Mutations at the interface between a nanobody and a Thalassomonas YqcC family protein

The surface that this nanobody covers on its target, a YqcC family protein from Thalassomonas, combines a largely hydrophobic helical face with neighbouring loops that expose polar side chains and backbone groups. All structures and outcomes here are computed predictions, with no laboratory measurement behind them.

Target sequence, possibly a single domain: MNTRLHQKTSTLLSRLTTELKHQQLWQLSAVPAKALQSSQPFCCDTLTFEQWLQFVFIPKLGQMAEQKLPLPTNMALCPMAEEAFKHRGQAVAELVDIIGDLDELLSGKRAQTLFVKSS

Starting nanobody: QVQLVESGGGLVQAGGSLRLSCAASGITFSIIREAWYRQDPGKQRALVARIDIFGTTKYDDSVKGRFTISRDNAKNTVHLQMNSLKPEDTAVYYCNARLLGRSGGYWGQGTQVTVSS

Predicted starting complex, target first:
């Protein structure tokens, strides 16, 4: 039985994947095996943010959601996204919103400062 | 550029507790893993505990059940709660951070922990 949290996480990860493809930030080629080798746990020193999302974050969190494992409760990806995509302007508003939805879903807070809409 | 400042070290009796803190400043939004290491004189730094952005922790076998690593993203601070301290835990403790897109890591200057018998 999937929990509501795990289902929502999987849905947001699918939306994130689709939006990365729409923004032409999803690459078709693999990264070199050395870039994925664990001299560091997450290959953090060899990947761009969008590569890290594609090759590390989405697969790992997706696996955790699919296997109904405990999910992170202290997540703040929006600052990383806002810095990484700062040069793209309004075009990435949906992408940053999706990442903000993930932060809010998992941690209960939204660290997003760009493209915030008032209700 | 990230600066890491450790605090909370000191002298404590065996069986006691200490709570180490590592405050990060500068460009901290790219930090994806933090860790505590300790170093005995004349030896290499050894991993004590680490925590990643997914919340996954790892502990050296000698501290499992006694030490707990945690992260407070709002304060850009990572903590090491050390319970049931033993004289063998005496060391300089270092905070370490790894950032996305940067080679190498950042280290604090260390804080001394001394456990007397």
């Amino acid at each position: 039985m999937n929990t509501r949290l795990h289902q929502k996480t999987s849905t947001l990860l699918s939306r994130l994947t689709t939006e990365l493809k729409h923004q032409q930030l999803w690459q078709l080629s693999a990264v070199p095996a050395k870039a994925l080798q664990s001299s560091q746990p997450f290959c953090c020193d060899t990947l761009t943010f969008e590569q890290w999302l594609q090759f590390v974050f989405i697969p790992k969190l997706g696996q955790m959601a699919e296997q109904k494992l405990p999910l992170p409760t202290n997540m703040a990806l929006c600052p990383m996204a806002e810095e990484a995509f700062k040069h793209r302007g309004q075009a990435v508003a949906e992408l940053v919103d999706i990442i903000g939805d993930l932060d809010e879903l998992l941690s209960g807070k939204r660290a997003q400062t760009l493209f915030v809409k008032s209700s | 550029q990230v600066q890491l400042v450790e605090s909370g070290g000191g002298l404590v009796q065996a069986g006691g507790s200490l709570r180490l803190s590592c405050a990060a400043s500068g460009i901290t939004f790219s930090i994806i893993r933090e860790a505590w290491y300790r170093q005995d004189p004349g030896k290499q730094r050894a991993l004590v505990a680490r925590i990643d952005i997914f919340g996954t922790t790892k502990y050296d076998d000698s501290v499992k059940g006694r030490f707990t690593i945690s992260r407070d993203n709002a304060k850009n601070t990572v903590h090491l709660q050390m319970n049931s301290l033993k004289p063998e835990d005496t060391a300089v403790y270092y905070c370490n951070a790894r950032l996305l897109g940067r080679s190498g890591g950042y280290w604090g200057q260390g804080t001394q922990v001394t456990v007397s018998s």

Numbering runs sequentially along each chain rather than by an antibody scheme, and all mutations are in the binder. Each variant is built on and compared with the baseline, the best design up to that point.

The R102V/S103H variant is predicted to reduce binding. Both positions lie in CDR3, where Arg102 grazes the target's Cys44 and Asp45, and Ser103 grazes Asp45. Losing a positive charge near that aspartate may matter, but the variant cannot be placed reliably, and neither mutation can be blamed separately.

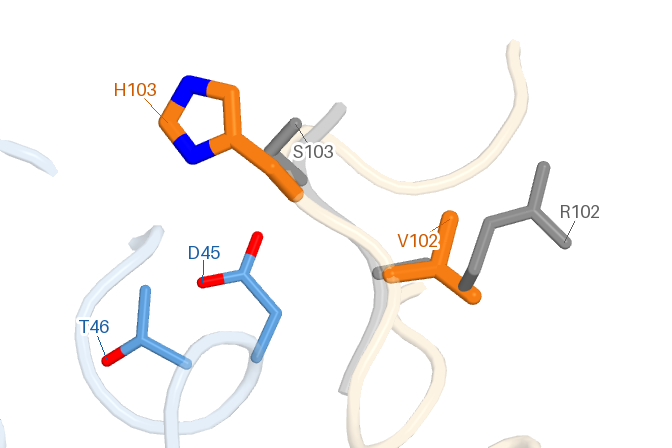
R102V/S103H near target Asp45 and Thr46, with old side chains gray, new ones orange and target residues blue. Here and below, any dashes link polar atoms that lie close in one sampled model; the description keeps to bonds found in a majority of the models.

The F54L variant is predicted to bind much less strongly than the baseline. In CDR2, Phe54 lies against the target's Phe42, Phe57, Lys60, Met64 and Pro72, whereas leucine yields no dependable binding geometry. Hydrophobicity alone seems insufficient in a site that may need a broad, flat ring.

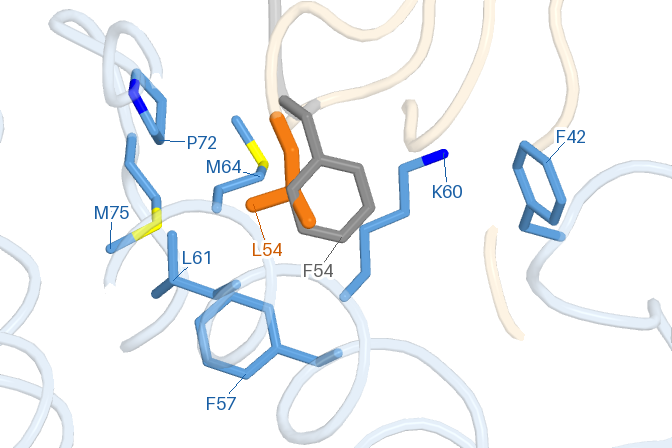
F54L among target Phe42, Phe57, Lys60, Met64 and Pro72.

With S30L, the binder is expected to bind more tightly. Ser30 of CDR1 only brushes the target's Met80, while leucine reaches Trp52, Leu77 and Met80, plausibly covering hydrophobic surface that serine leaves open. The binder's Ile32 also gains contact with target Pro41, Phe42 and Trp52, although its Phe29 leaves target Pro79. S30L enters the baseline.

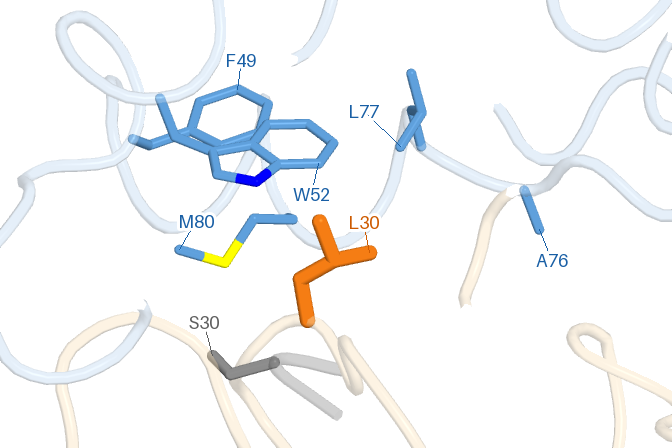
S30L beside target Trp52, Leu77 and Met80.

The I32H variant's predicted affinity stays about level with the baseline. Ile32 of CDR1 makes nonpolar contact with the target's Pro41, Phe42, Cys44 and Trp52. Histidine keeps Cys44 and hydrogen-bonds to Asp45 and the Cys43 backbone. The binder's Arg33 and Arg50 gain bonds to this loop's backbone, but its Asp52 and Phe54 lose target Phe42, and its Arg98 loses a bond to target Gln40. Gains and losses apparently cancel, and the baseline is unchanged.

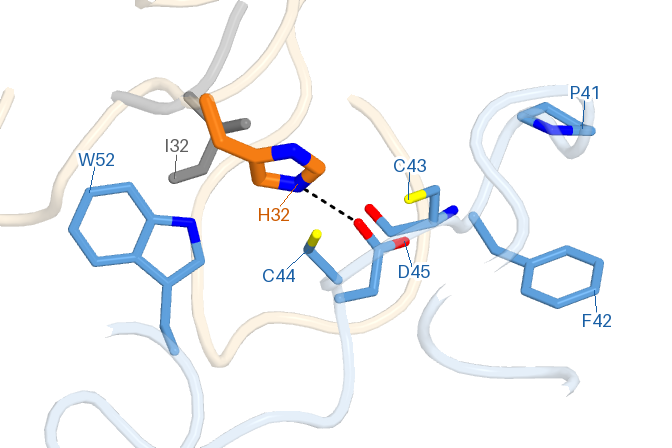
I32H with target Pro41 to Asp45 and Trp52.

In the model, L30E appears to compromise binding severely. Leucine's contacts with target Trp52, Leu77 and Met80 give way to an uncertain placement of the whole binder. Burying a carboxylate against this nonpolar patch is probably costly.

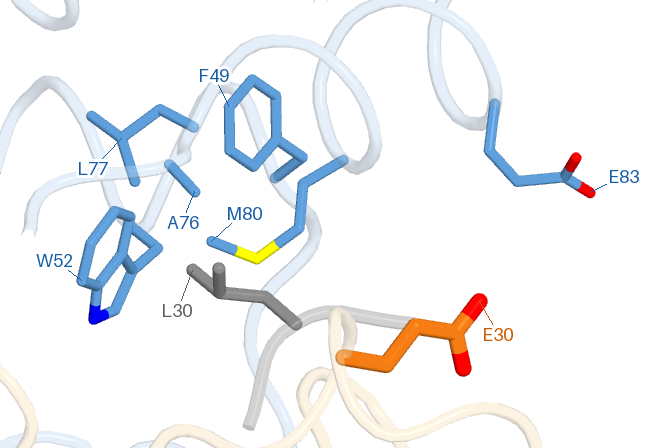
L30E facing target Trp52, Leu77, Met80 and Glu83.

Introduced into the baseline, F54H greatly loosens predicted binding. No trustworthy complex emerges to replace the one in which Phe54 meets target Phe57, Lys60 and Met64. Histidine is aromatic but smaller and more polar, so, taken with F54L, the result suggests that both ring size and nonpolar character count.

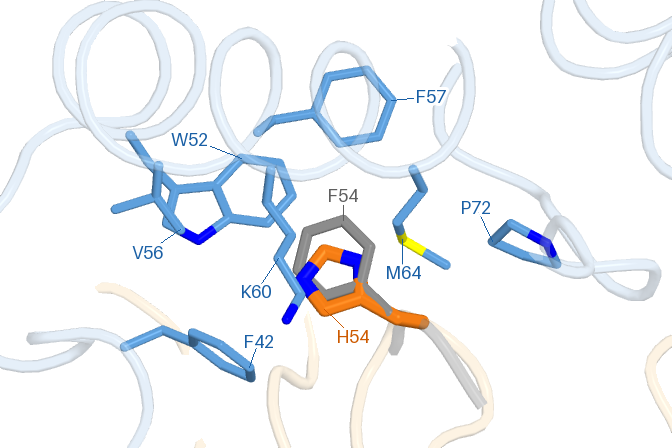
F54H laid onto the baseline pose, near target Phe57, Lys60 and Met64.

The predicted effect of L100W is to reduce binding. Leu100 of CDR3 rests against the target's Cys44, Phe49, Trp52 and Met80, and tryptophan keeps these while adding Thr48. However, the binder's Gly101 and Asn73 lose backbone-directed hydrogen bonds to target Cys44 and Asn74, respectively, and its Ile32 leaves target Trp52. The larger ring may push its neighbours out of position.

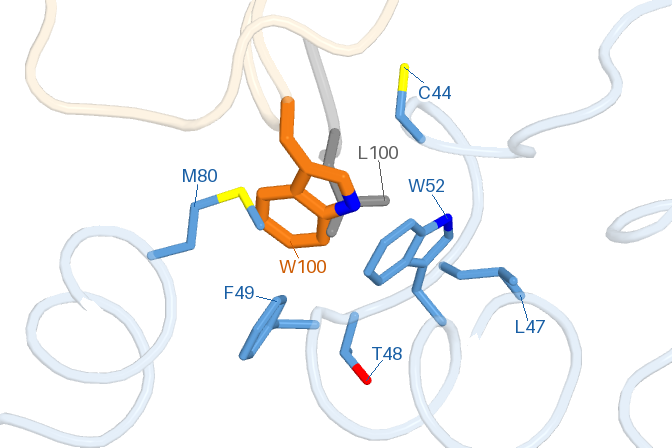
L100W among target Cys44, Thr48, Phe49, Trp52 and Met80.

The L30K/L100W variant is computed to bind far less strongly than the baseline. Trp100 makes the same contacts as before, but Lys30 gives up leucine's hydrophobic seat and only skims target Met80 and Glu83. Because the decline exceeds that of L100W alone, lysine probably adds a penalty of its own, consistent with charge being unwelcome here.

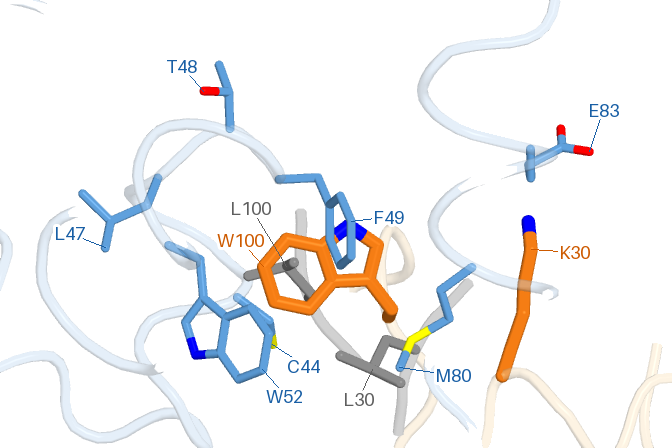
L30K/L100W with target Phe49, Trp52, Met80 and Glu83.

With F29Y/F54S, the binder is expected to bind much less tightly, and its position becomes uncertain. Phe29 of CDR1 has only marginal contact with target Met80 in the baseline, whereas Phe54 is extensively engaged. Loss of the latter ring would fit the earlier substitutions there, although the mutations are not separated.

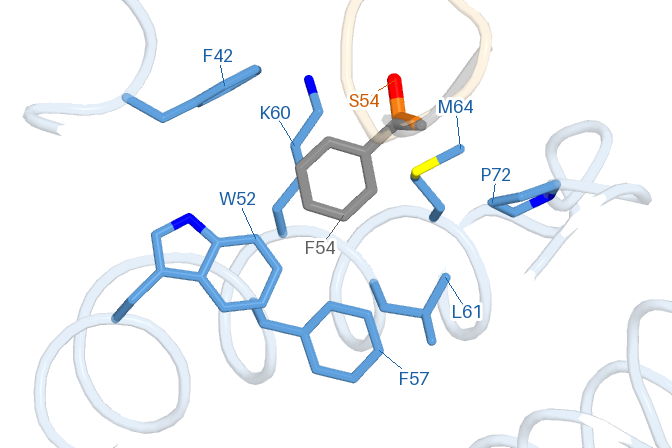
F54S laid onto the baseline pose, near target Phe42, Phe57, Lys60 and Met64.

The F29A/I32H variant's predicted affinity rises above the baseline. His32 again bonds to target Asp45 and the Cys43 backbone. The binder's Arg33 bonds to the backbone of target Ser38 and Gln40, and its Arg50 to that of Ser38, while some contact with target Pro41 and Phe42 is lost. Since I32H alone is about neutral, F29A seems to make the difference, at least alongside histidine. Its own contacts do not explain why, as alanine, like phenylalanine, merely brushes target Met80. Both mutations are carried forward.

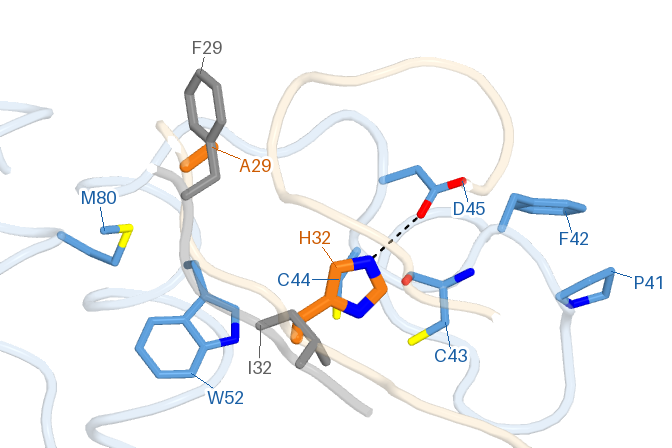
F29A/I32H with target Cys43, Cys44, Asp45 and Met80.

According to the prediction, I53Y appears to boost binding. Ile53 of CDR2 contacts only the target's Trp52. Tyrosine retains it, extends to Met75 and Leu77, and hydrogen-bonds to the Ala76 backbone, while the binder's Phe54 also gains target Trp52. A ring tipped with a hydroxyl seems well suited to a place where hydrophobic surface meets exposed backbone. I53Y joins the baseline.

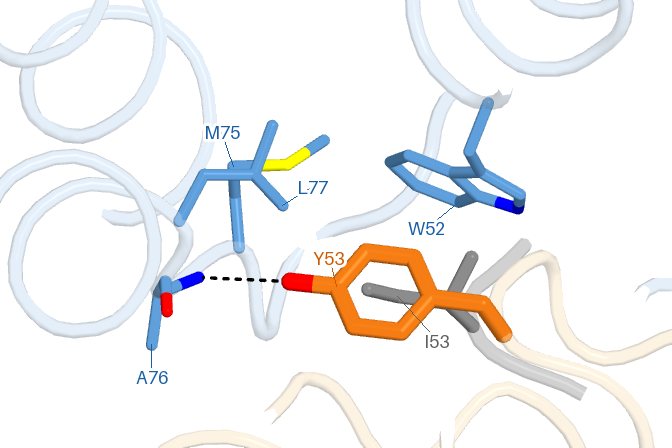
I53Y beside target Trp52, Met75, Ala76 and Leu77.

Made in this updated baseline, L30E sharply loosens predicted binding. Leu30 now sits against target Phe49, Trp52 and Met80, and glutamate again leaves the complex poorly defined. The contacts gained elsewhere evidently do not offset a charge in this patch.

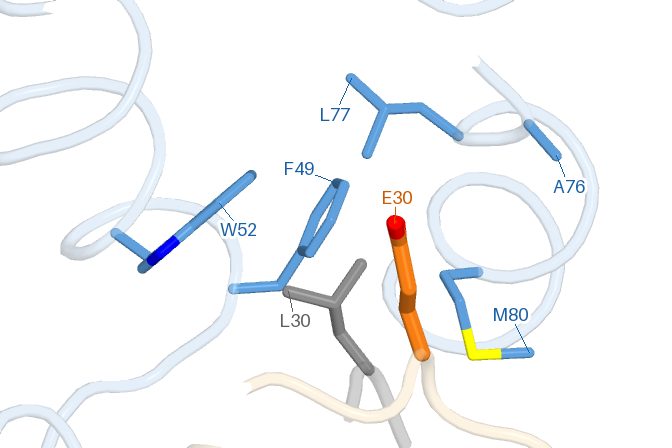
L30E laid onto the baseline pose, near target Phe49, Trp52 and Met80.

The H32I/R98K variant is predicted to reduce binding greatly. Isoleucine keeps target Cys44 but forfeits histidine's hydrogen bonds. Arg98 of CDR3 forms a salt bridge with target Asp45, bonds to the Pro41 backbone and lies along Pro41 and Phe42, whereas lysine finds no lasting partner despite its matching charge. The binder's Arg50 and Tyr53 also lose their backbone bonds to the target. Position 32 has accommodated isoleucine before, which casts suspicion on R98K without isolating it.

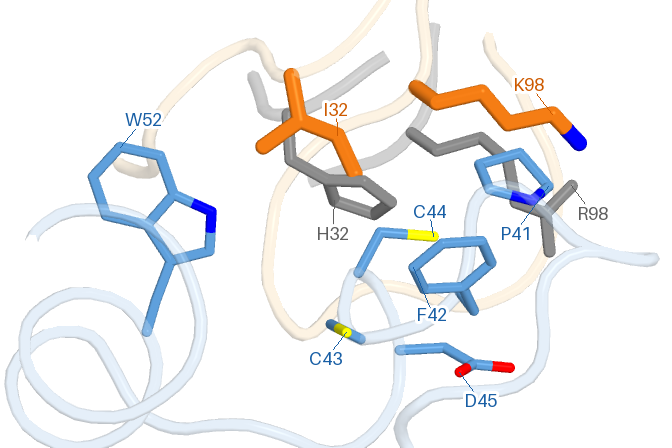
H32I/R98K with target Pro41 to Asp45.

The A29L/L30F variant is modelled as binding far less strongly than the baseline. Both mutations add bulk near target Met80, which Ala29 grazes and Leu30 contacts along with target Phe49 and Trp52. Crowding is plausible, but with no reliable placement the cause cannot be assigned to either.

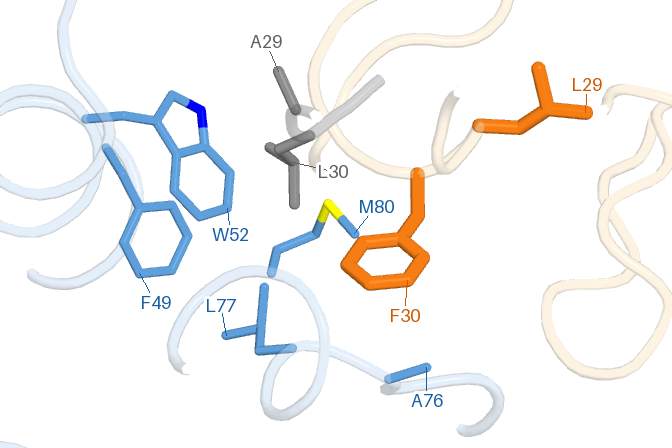
A29L/L30F laid onto the baseline pose, near target Phe49, Trp52 and Met80.

With Y53L, the binder is expected to bind much less tightly. Leucine retains target Trp52 but loses Met75, Leu77 and the bond to the Ala76 backbone, and the binder's framework residue Asn73 loses a hydrogen bond to target Asn74. Like the original isoleucine, leucine seems to lack the reach and polar tip needed to engage this loop.

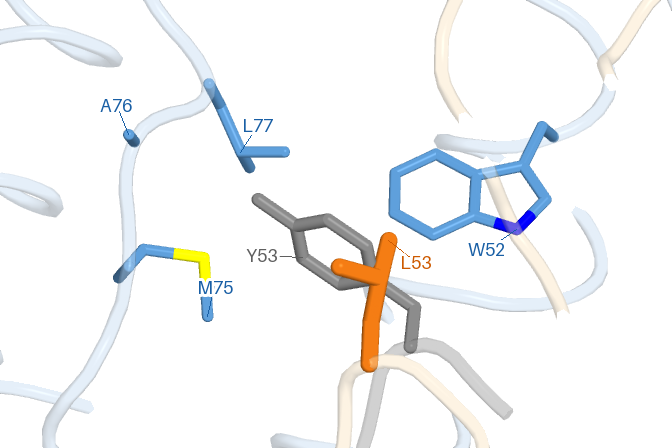
Y53L beside target Trp52, Met75, Ala76 and Leu77.

The R98Y variant's predicted affinity sinks far below the baseline. Tyrosine only grazes target Gln40, abandoning arginine's contacts with Pro41, Phe42 and Asp45. The binder's His32 also loses its hydrogen bonds, and its Arg33 the bond to target Ser38, although its Gly101 gains a backbone bond to target Cys44. Arginine's long side chain and guanidinium group, which neither tyrosine nor lysine reproduces, probably organize the polar network on this loop.

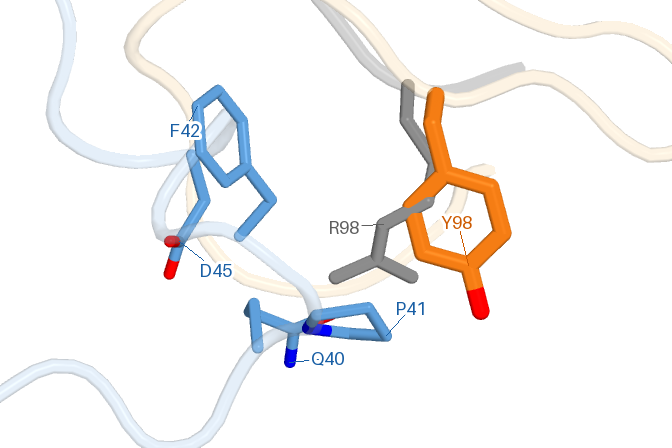
R98Y with target Gln40, Pro41, Phe42 and Asp45.

The best design overall carries F29A/S30L/I32H/I53Y. Its interface is modelled with confidence, and it is predicted to bind far better than the starting nanobody.

Final nanobody: QVQLVESGGGLVQAGGSLRLSCAASGITALIHREAWYRQDPGKQRALVARIDYFGTTKYDDSVKGRFTISRDNAKNTVHLQMNSLKPEDTAVYYCNARLLGRSGGYWGQGTQVTVSS

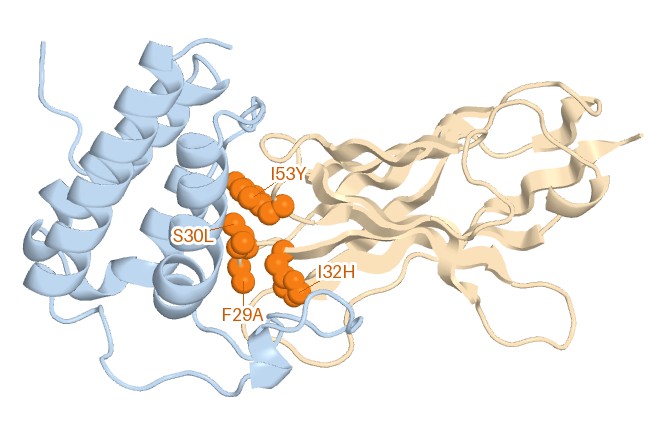
The whole final complex, with the target pale blue, the binder pale orange and side chains that differ from the start as orange spheres.

On the target's helical face around Trp52, the predictions favor closely fitted hydrophobic side chains: leucine at binder positions 30 and 100, against target Phe49 and Trp52, and phenylalanine at 54, against target Trp52, Val56, Phe57 and Lys60. They favor tyrosine at 53, spanning target Trp52, Met75 and Leu77 while bonding to the Ala76 backbone. On the target loop from Ser38 to Asp45, they favor hydrogen-bond donors, especially the binder's Arg98, supported by its Arg33 and Arg50 and by His32, whose benefit appears only together with a small residue at 29. They disfavor charge at 30, tryptophan at 100, aliphatic side chains in place of Tyr53, smaller or more polar replacements for Phe54, and giving up Arg98.